# A helical minibinder against a bacterial lipocalin-like protein

An arginine projects from the β-strands of this target, a bacterial lipocalin-like domain-containing protein, offering a positive charge on a surface rich in threonine. A 64-residue minibinder was modelled with two helices laid across it. All structures and outcomes described here were computed, not measured.

Target sequence: MKRLIFVITLAATIALAIPGRQASAQKADPLNGTWHLNLDKSKFRSGPVPKSQTRTYEVSADSVKQSIDGVDSQGKPVRSRFTAKYDGKDYPVTGNPDADTIAVTRTGPYSGRSTLKKDGKVVQQTIRTVSKDGKTLTLANRGTNSKGAKIDQDLVFDKQ

Starting binder sequence: QSSSSSSEKIRQLDFMVEMLQEMLNDLDNDDGDDGDDDDDKRELFDEMKDYLFEQMAELEEASS

In silico complex, binder last:
Amino acid sequence: MKRLIFVITLAATIALAIPGRQASAQKADPLNGTWHLNLDKSKFRSGPVPKSQTRTYEVSADSVKQSIDGVDSQGKPVRSRFTAKYDGKDYPVTGNPDADTIAVTRTGPYSGRSTLKKDGKVVQQTIRTVSKDGKTLTLANRGTNSKGAKIDQDLVFDKQ
Amino acid sequence: QSSSSSSEKIRQLDFMVEMLQEMLNDLDNDDGDDGDDDDDKRELFDEMKDYLFEQMAELEEASS
């Protein structure tokens, strides 16, 4: 608890001292490419556990295109897609039974956050990080889906 | 309607997400099994993550 309070205080001080700080893409974005879910390294504290998942990202300076292909916990094929600008506004998601829009924010060269909604109601929030070596993608997901089921997961993906 | 304070909180939130990434990178690169030090880092990482999700939820409710 005291260590967390120190970190919060430090972050608040830096945010006041360095206004207008912005994320920038200096090279090819490390999120680009194809990622395979590593179930053994992932943690599913609540929510459904997919049998497999592959993610493909195409990242530009102001936007990201994502494809998800896999097999859900029931054995059903999943095929989900979106294209969104990094402006925090809602953009359509297709092929996801649990969400119809996503908003994305780039928070650094290797990090971001996003919000999934269904019918205007938040159903999931995500913190996304890519390791500096570019080989590991981690998604922390938290929420309550439209059916009231709790989502609490840390997904780890390996670069193809 | 204190827009300045809200903007500062959003910047703090986004900076902490970047700090979380740096902490994760340190955890992944520290393959030396030092024991107690790694457990302390993982605990702080988890506490920061929980705090960040709480703040993200509050931000969404404030914007409704």
């Amino acid at each position: 608890m005291k260590r967390l309070i120190f970190v919060i205080t430090l972050a608040a001080t830096i945010a006041l001292a360095i206004p207008g700080r912005q994320a920038s893409a200096q090279k090819a974005d490390p999120l680009n490419g194809t990622w395979h879910l590593n179930l053994d390294k992932s943690k599913f504290r609540s929510g459904p556990v997919p049998k497999s998942q592959t993610r493909t990202y195409e990242v530009s300076a102001d936007s990201v295109k994502q494809s998800i292909d896999g097999v859900d916990s029931q054995g059903k094929p999943v095929r989900s897609r979106f294209t969104a600008k990094y402006d925090g506004k809602d953009y359509p998601v297709t092929g996801n039974p649990d969400a119809d829009t996503i908003a994305v924010t780039r928070t650094g060269p290797y990090s971001g956050r996003s919000t999934l909604k269904k019918d205007g109601k938040v159903v999931q929030q995500t913190i996304r990080t890519v390791s500096k070596d570019g080989k590991t993608l981690t998604l922390a997901n938290r929420g309550t889906n439209s059916k009231g089921a709790k989502i609490d997961q840390d997904l780890v993906f390996d670069k193809q | 309607q204190s827009s300045s304070s809200s903007s500062e909180k959003i910047r703090q939130l986004d900076f902490m997400v970047e700090m979380l990434q740096e902490m994760l990178n340190d955890l992944d690169n520290d393959d030396g099994d030092d024991g107690d030090d790694d457990d302390d880092k993982r605990e702080l990482f988890d506490e920061m993550k929980d705090y960040l999700f709480e703040q993200m939820a509050e931000l969404e409710e404030a914007s409704s």

That arginine, Arg113, paired with Asp14 in the binder's first helix, while Leu20, Leu52, Phe53 and Met56 of the binder gathered around the target's Ile127. Both helices also met the target's N-terminal segment. Each mutant carried a binder substitution and was compared with the current lead, initially the starting design, which stayed in place unless a replacement is noted.

## Along the second helix

K49R appeared detrimental to predicted binding. The binder's Lys49 had formed a salt bridge with target Asp154 and rested on Ala140, close to the like charges of Arg45 and Arg142. Arginine kept the bridge and the unfavorable neighbors but lost the Ala140 contact, and the first helix shed some contacts too. Its broader tip may have fitted this positively charged patch less well.

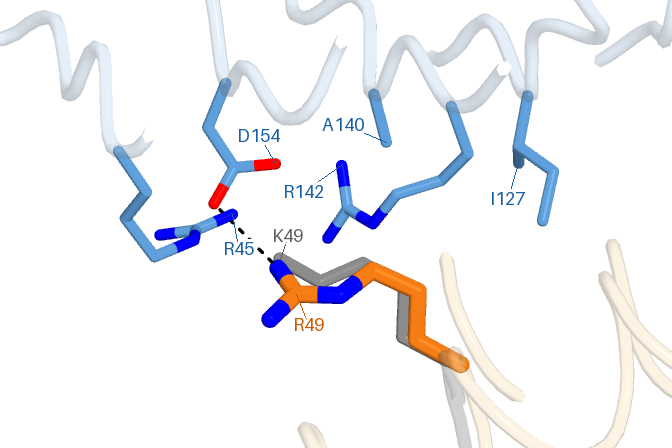
K49R near target Ala140, Arg142 and Asp154, with the old side chain gray, the new one orange and target residues blue. Dashes in these pictures mark polar contacts in a single prediction; the description keeps to bonds found in a majority of the models.

E60Q fell far short of the current lead in predicted binding. Glu60 had hydrogen-bonded to target Thr115 and lain against it and Val122. With glutamine, no reliable bound arrangement emerged. Because the two side chains are nearly the same size, the negative charge was probably what mattered.

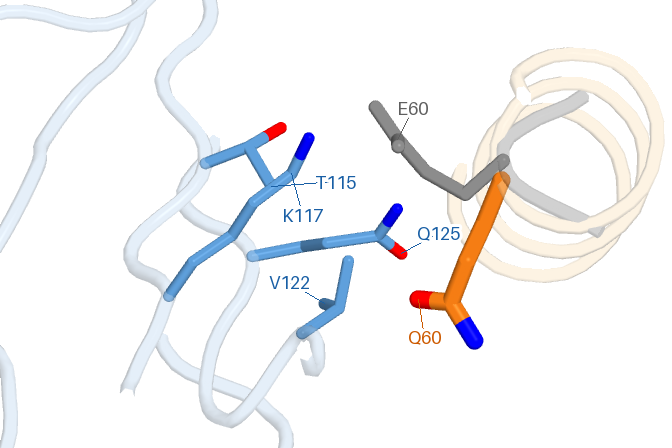
E60Q beside target Thr115, Lys117 and Val122.

L44R seemed to hurt binding in the model. Leu44 had packed against Arg3 and Val7 in the target's N-terminal segment, whereas arginine made no lasting contact. Trading a hydrophobic side chain for a positive one beside Arg3 plausibly disturbed this region.

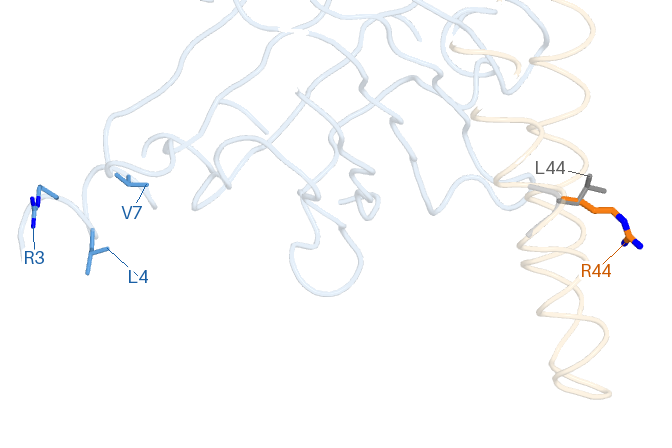
L44R with target Arg3, Leu4 and Val7.

## The first helix on the strands

For D28R, the predicted binding outlook was positive. Asp28 had only grazed target Ser131, but the longer arginine reached Thr136, packing against it and forming a hydrogen bond. That extra reach likely explained the gain, which came despite the binder's Lys49 leaving target Ala140. This mutant became the current lead.

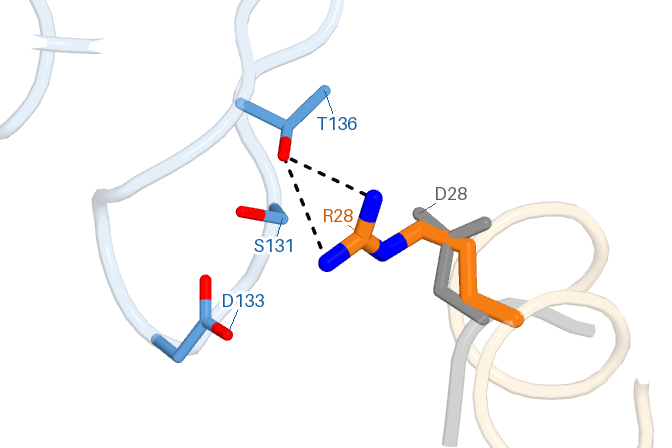
D28R near target Ser131, Asp133 and Thr136.

Q21I, applied to this new lead, yielded a much looser predicted binder. The binder's Gln21 had nestled against target Tyr110, Ser111 and Thr129 while hydrogen-bonding to the backbone of Val130. Isoleucine preserved the packing but had no polar group for that bond, suggesting that filling the space was not enough. A new hydrogen bond from binder Glu18 to Ser111 did not compensate.

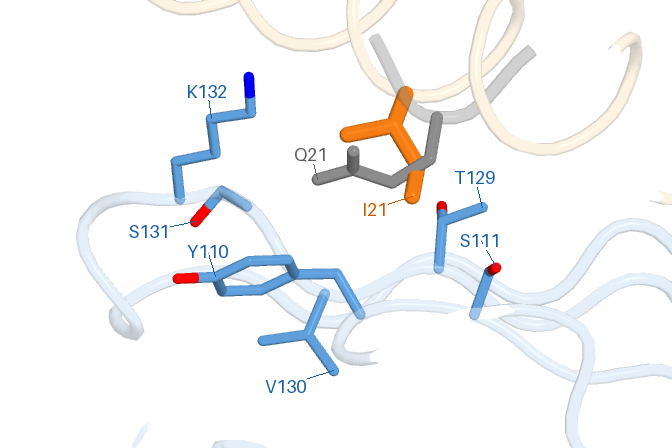
Q21I among target Tyr110, Ser111, Thr129 and Val130.

The D14S mutant's affinity was estimated to be far lower than that of the current lead. Asp14 had rested on target Thr107 and formed the salt bridge with Arg113. Serine is smaller and uncharged, and the mutant could not be placed on the target with confidence, which suggested that this ion pair helped position the binder.

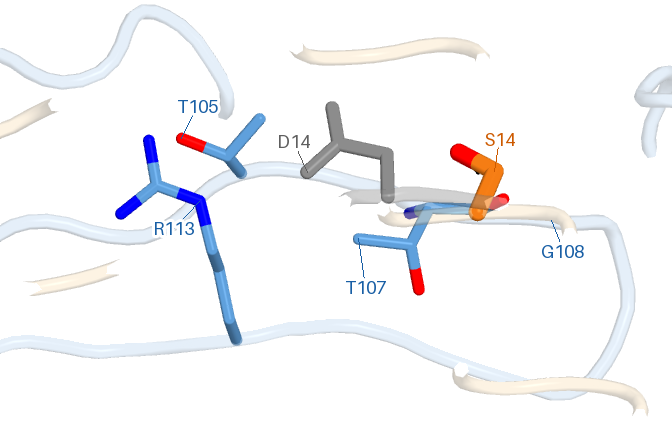
D14S beside target Thr107 and Arg113.

## Edges of the interface

E47K appeared unfavorable for predicted binding. The binder's Glu47 had merely brushed target Met1 and Leu4, and lysine found no steady partner. Binder Gln12 and Phe15 also lost their packing on target Ala11, so the charge reversal may have acted indirectly.

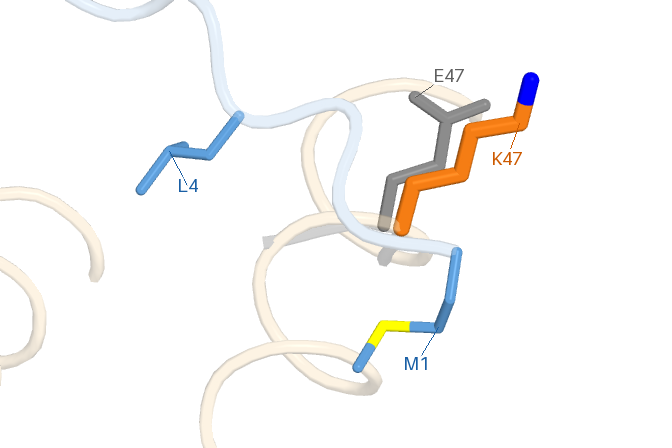
E47K near target Met1 and Leu4.

E47Y underperformed the current lead by a wide margin in the predictions. Tyrosine likewise failed to engage the target, and the same first-helix contacts disappeared. Both replacements removed a negative charge, but the sparse contacts at position 47 did not explain why either cost so much.

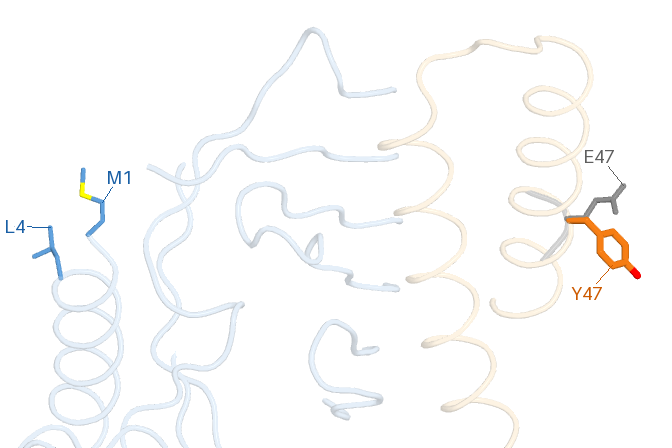
E47Y near target Met1 and Leu4.

E18Q seemed to weaken modelled binding. The binder's Glu18 had formed a salt bridge with target Arg21, while glutamine lay against Gly108 instead. Binder Gln12 and Met16 also lost packing on the N-terminal segment. A neutral amide touching glycine was probably a poor exchange for an ion pair.

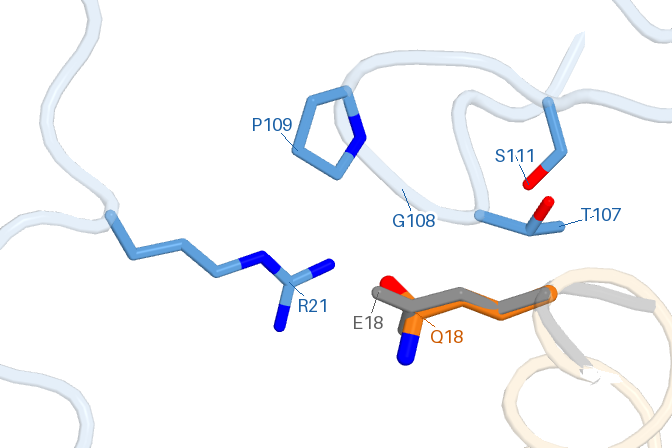
E18Q with target Arg21, Gly108 and Ser111.

## Polar side chains facing the strands

The predicted outlook for E60D was strongly negative. In the current lead, Glu60 formed a salt bridge with target Lys117 besides contacting Thr115 and Val122. Aspartate stayed on Val122 but lost Thr115 and Lys117, hydrogen-bonding to Gln125 instead, while the backbone of binder Ala57 lost its bond to Gln125. Together with E60Q, this implied that the position needed both the charge and the length of glutamate.

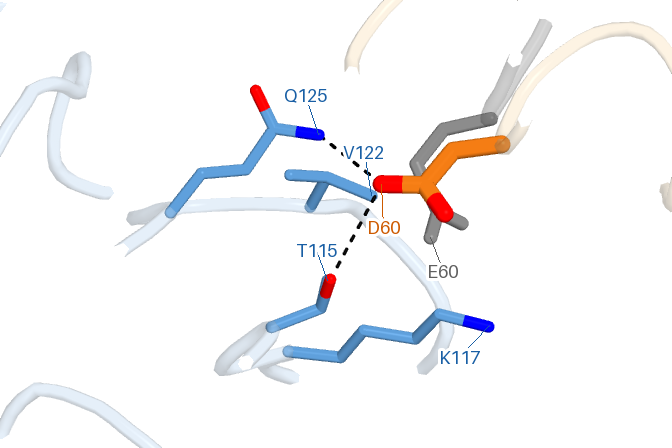
E60D among target Thr115, Lys117, Val122 and Gln125.

D14E was predicted to yield a far looser binder. Glutamate retained the charge with which Asp14 had engaged target Arg113, yet no dependable complex emerged. The extra methylene may have left the carboxylate badly placed between Thr107 and Arg113. With serine also disfavored, the site seemed to want a short acid.

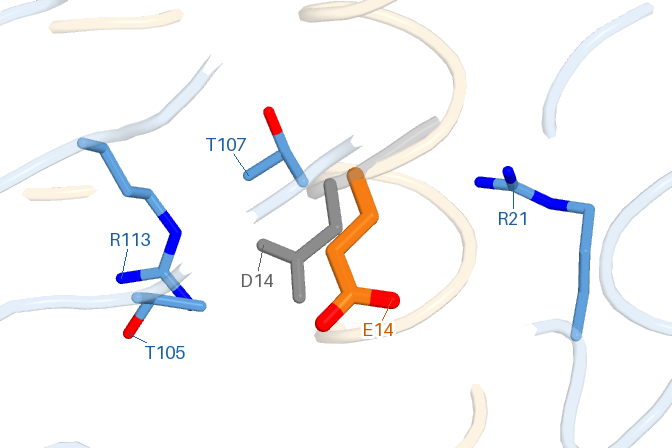
D14E laid onto the earlier design's pose, near target Thr107 and Arg113.

The estimated affinity of R28Y lay far below that of the current lead. Arg28 had packed on target Thr136 and hydrogen-bonded to it, whereas tyrosine held no consistent contact. Packing gained elsewhere, including binder Val17 on target Ile127, did not offset the loss. A rigid ring apparently could not do the work of a long, flexible, charged side chain.

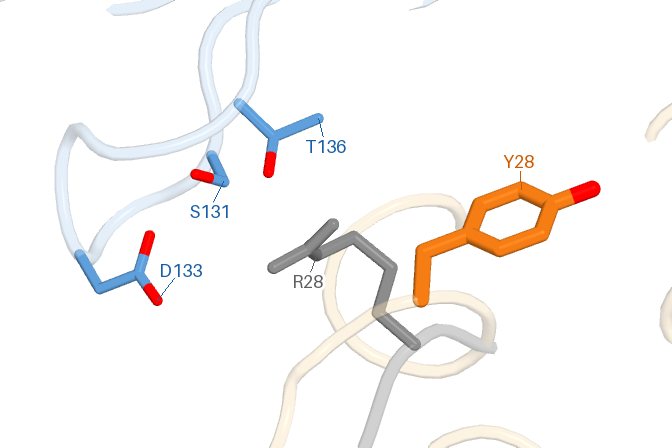
R28Y near target Ser131, Asp133 and Thr136.

## Around Ile127 and Arg113

L52Q appeared severely detrimental to predicted binding. Leu52 had belonged to the hydrophobic cluster on target Ile127, and with glutamine the binder had no well-defined placement. Burying an amide is costly without hydrogen-bond partners, and an isoleucine side chain offers none.

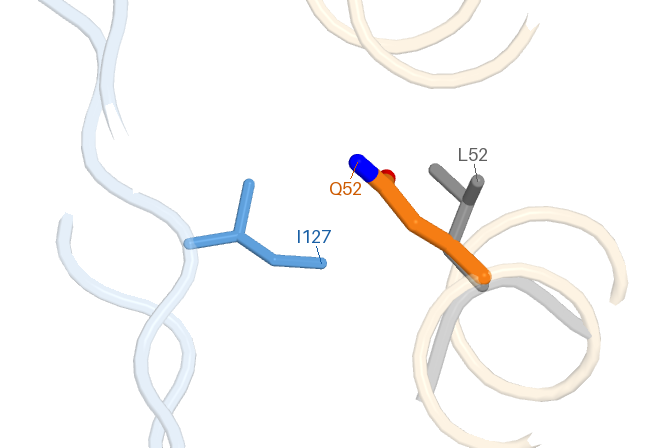
L52Q beside target Ile127.

V17I outperformed the current lead in predicted binding. Val17 had packed on target Thr107, and isoleucine, one carbon larger, kept that contact while reaching Arg113 and Ile127. It probably filled spare room without changing the position's hydrophobic character. Although binder Gln21 left target Ser111 and Ala57 lost its backbone bond to Gln125, this mutant became the current lead, carrying D28R + V17I.

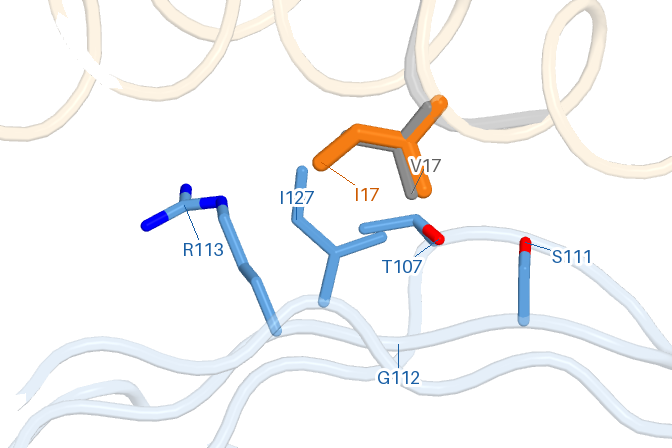
V17I among target Thr107, Arg113 and Ile127.

## The binder's N-terminus

S4E seemed not to matter for modelled binding. Neither serine nor glutamate at this position in the binder held a contact with the target, so the added charge presumably faced solvent. The distant backbone bond from binder Ala57 to target Gln125 returned without a clear benefit, and the substitution was not kept.

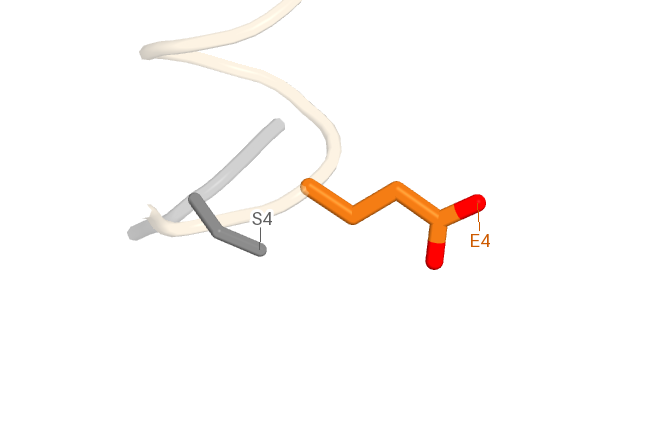
S4E, with no target residue close enough to be drawn.

## The Arg113 surface

For D14E, now tested alongside Ile17, the predicted outlook was strongly negative. Asp14 had still been lying on target Thr107 and pairing with Arg113, and glutamate again left the complex without a credible arrangement. The repeat on a different lead strengthened the inference that side-chain length mattered as well as charge.

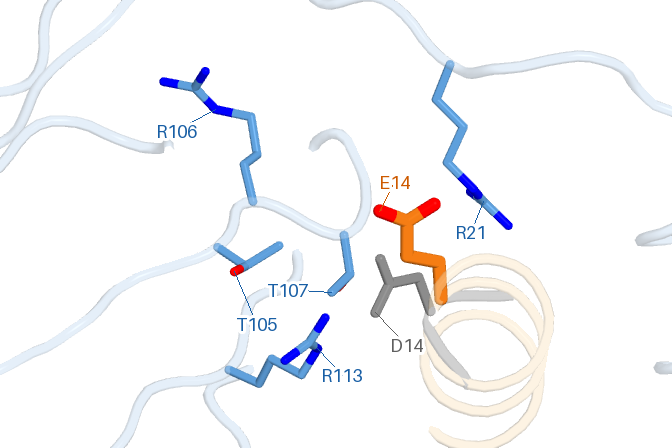
D14E laid onto the earlier design's pose, beside target Thr105, Thr107 and Arg113.

M56R yielded a much looser binder in the predictions. Met56 had packed against target Arg113, Gln125 and Ile127, with its backbone hydrogen-bonded to Gln125. The mutant could not be confidently positioned. Arginine would have put a positive charge beside Arg113 and against a hydrophobic patch, and either could account for the result.

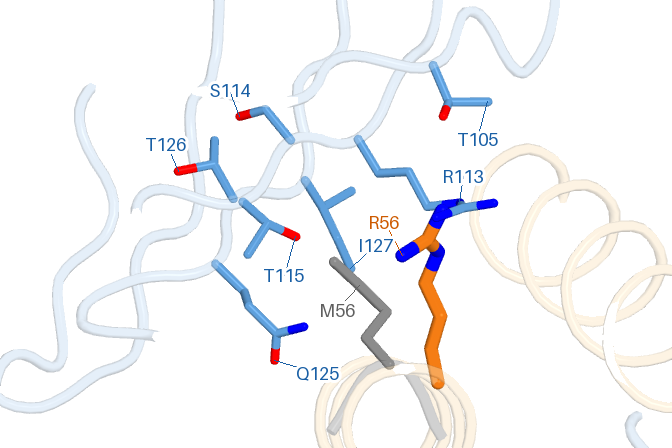
M56R laid onto the earlier design's pose, among target Arg113, Gln125 and Ile127.

## The Lys132 loop and the target's N-terminus

The N25D mutant's affinity was estimated to be higher than that of the current lead. Asn25 had packed on target Lys132 and hydrogen-bonded to its backbone. Aspartate kept both interactions and added packing on Ser131. Its charge may have suited the nearby lysine, although no salt bridge formed between them. Elsewhere, binder Glu22 lost its bridge to Lys132, Ile17 left target Ile127, and Ala57 regained its bond to Gln125. This mutant became the current lead.

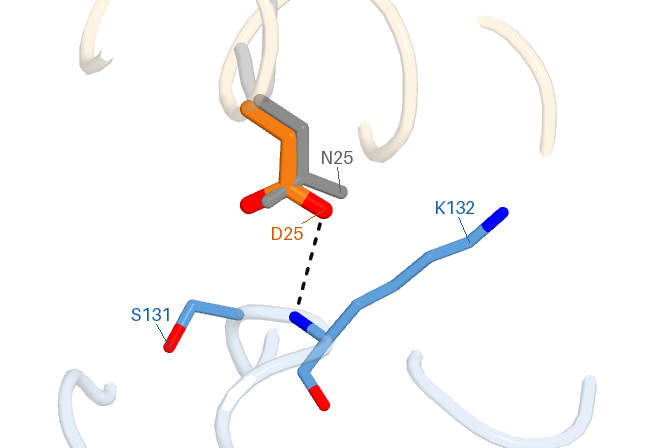
N25D beside target Ser131 and Lys132.

M48F appeared inconsequential for predicted binding. In the current lead, Met48 no longer held a steady contact, whereas phenylalanine packed against target Leu4, Val7 and Ile8. Binder Ile17 also returned to target Ile127. The added contacts brought no clear gain, perhaps because the N-terminal segment was only loosely engaged, and the substitution was not kept.

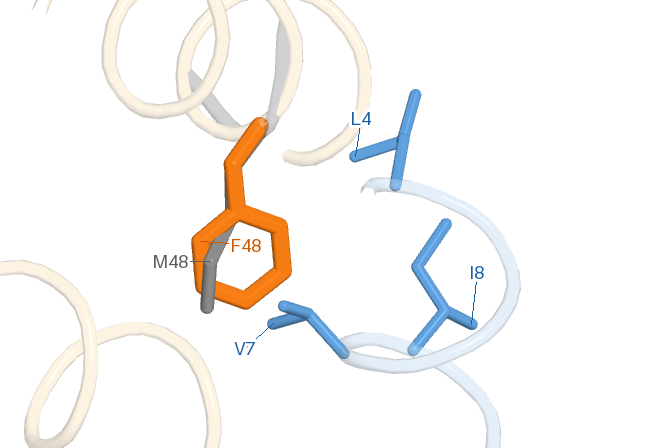
M48F near target Leu4, Val7 and Ile8, with the old binder laid onto the new pose.

## What the target wants from a binder

The best design combined V17I + N25D + D28R, all in the first helix. It was predicted to bind far better than the starting design, through a confidently modelled interface.

Final binder sequence: QSSSSSSEKIRQLDFMIEMLQEMLDDLRNDDGDDGDDDDDKRELFDEMKDYLFEQMAELEEASS

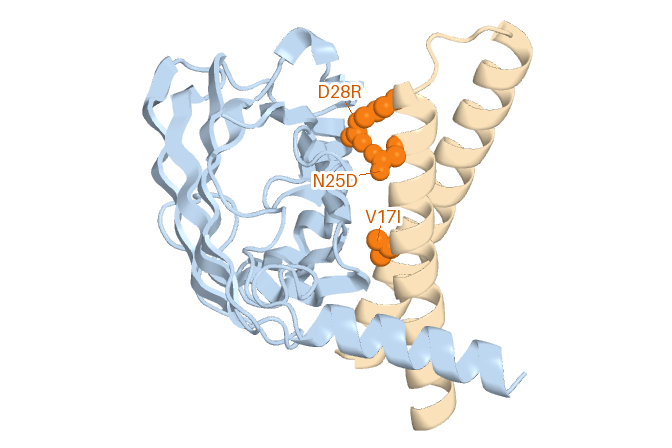
The final complex, with the target pale blue, the binder pale orange and side chains that differ from the start as orange spheres.

The predictions favored a hydrophobic center on target Ile127, supplied by binder Leu20, Leu52, Phe53 and Met56, with Ile17 covering neighboring Thr107 and Arg113. Around it they favored acids of particular lengths: a short aspartate at binder position 14 for target Arg113, and a longer glutamate at 60 for Thr115 and Val122.

Along the first helix, the preferred residues were glutamine at 21 for the backbone of target Val130, aspartate at 25 for Ser131 and Lys132, and arginine at 28 for Thr136, where packing persisted in the final model although the hydrogen bond did not. On the second helix, lysine was preferred over arginine at 49, opposite target Asp154.

The predictions argued against a polar residue at binder position 52, a positive charge at 56, and any resizing or neutralizing of the acids at 14 and 60. They also favored keeping Glu18, Leu44 and Glu47, even though these made no steady target contact in the final model. Extra packing on the target's N-terminal segment brought no clear predicted benefit, and the final interface rested on the strands and their adjoining loops.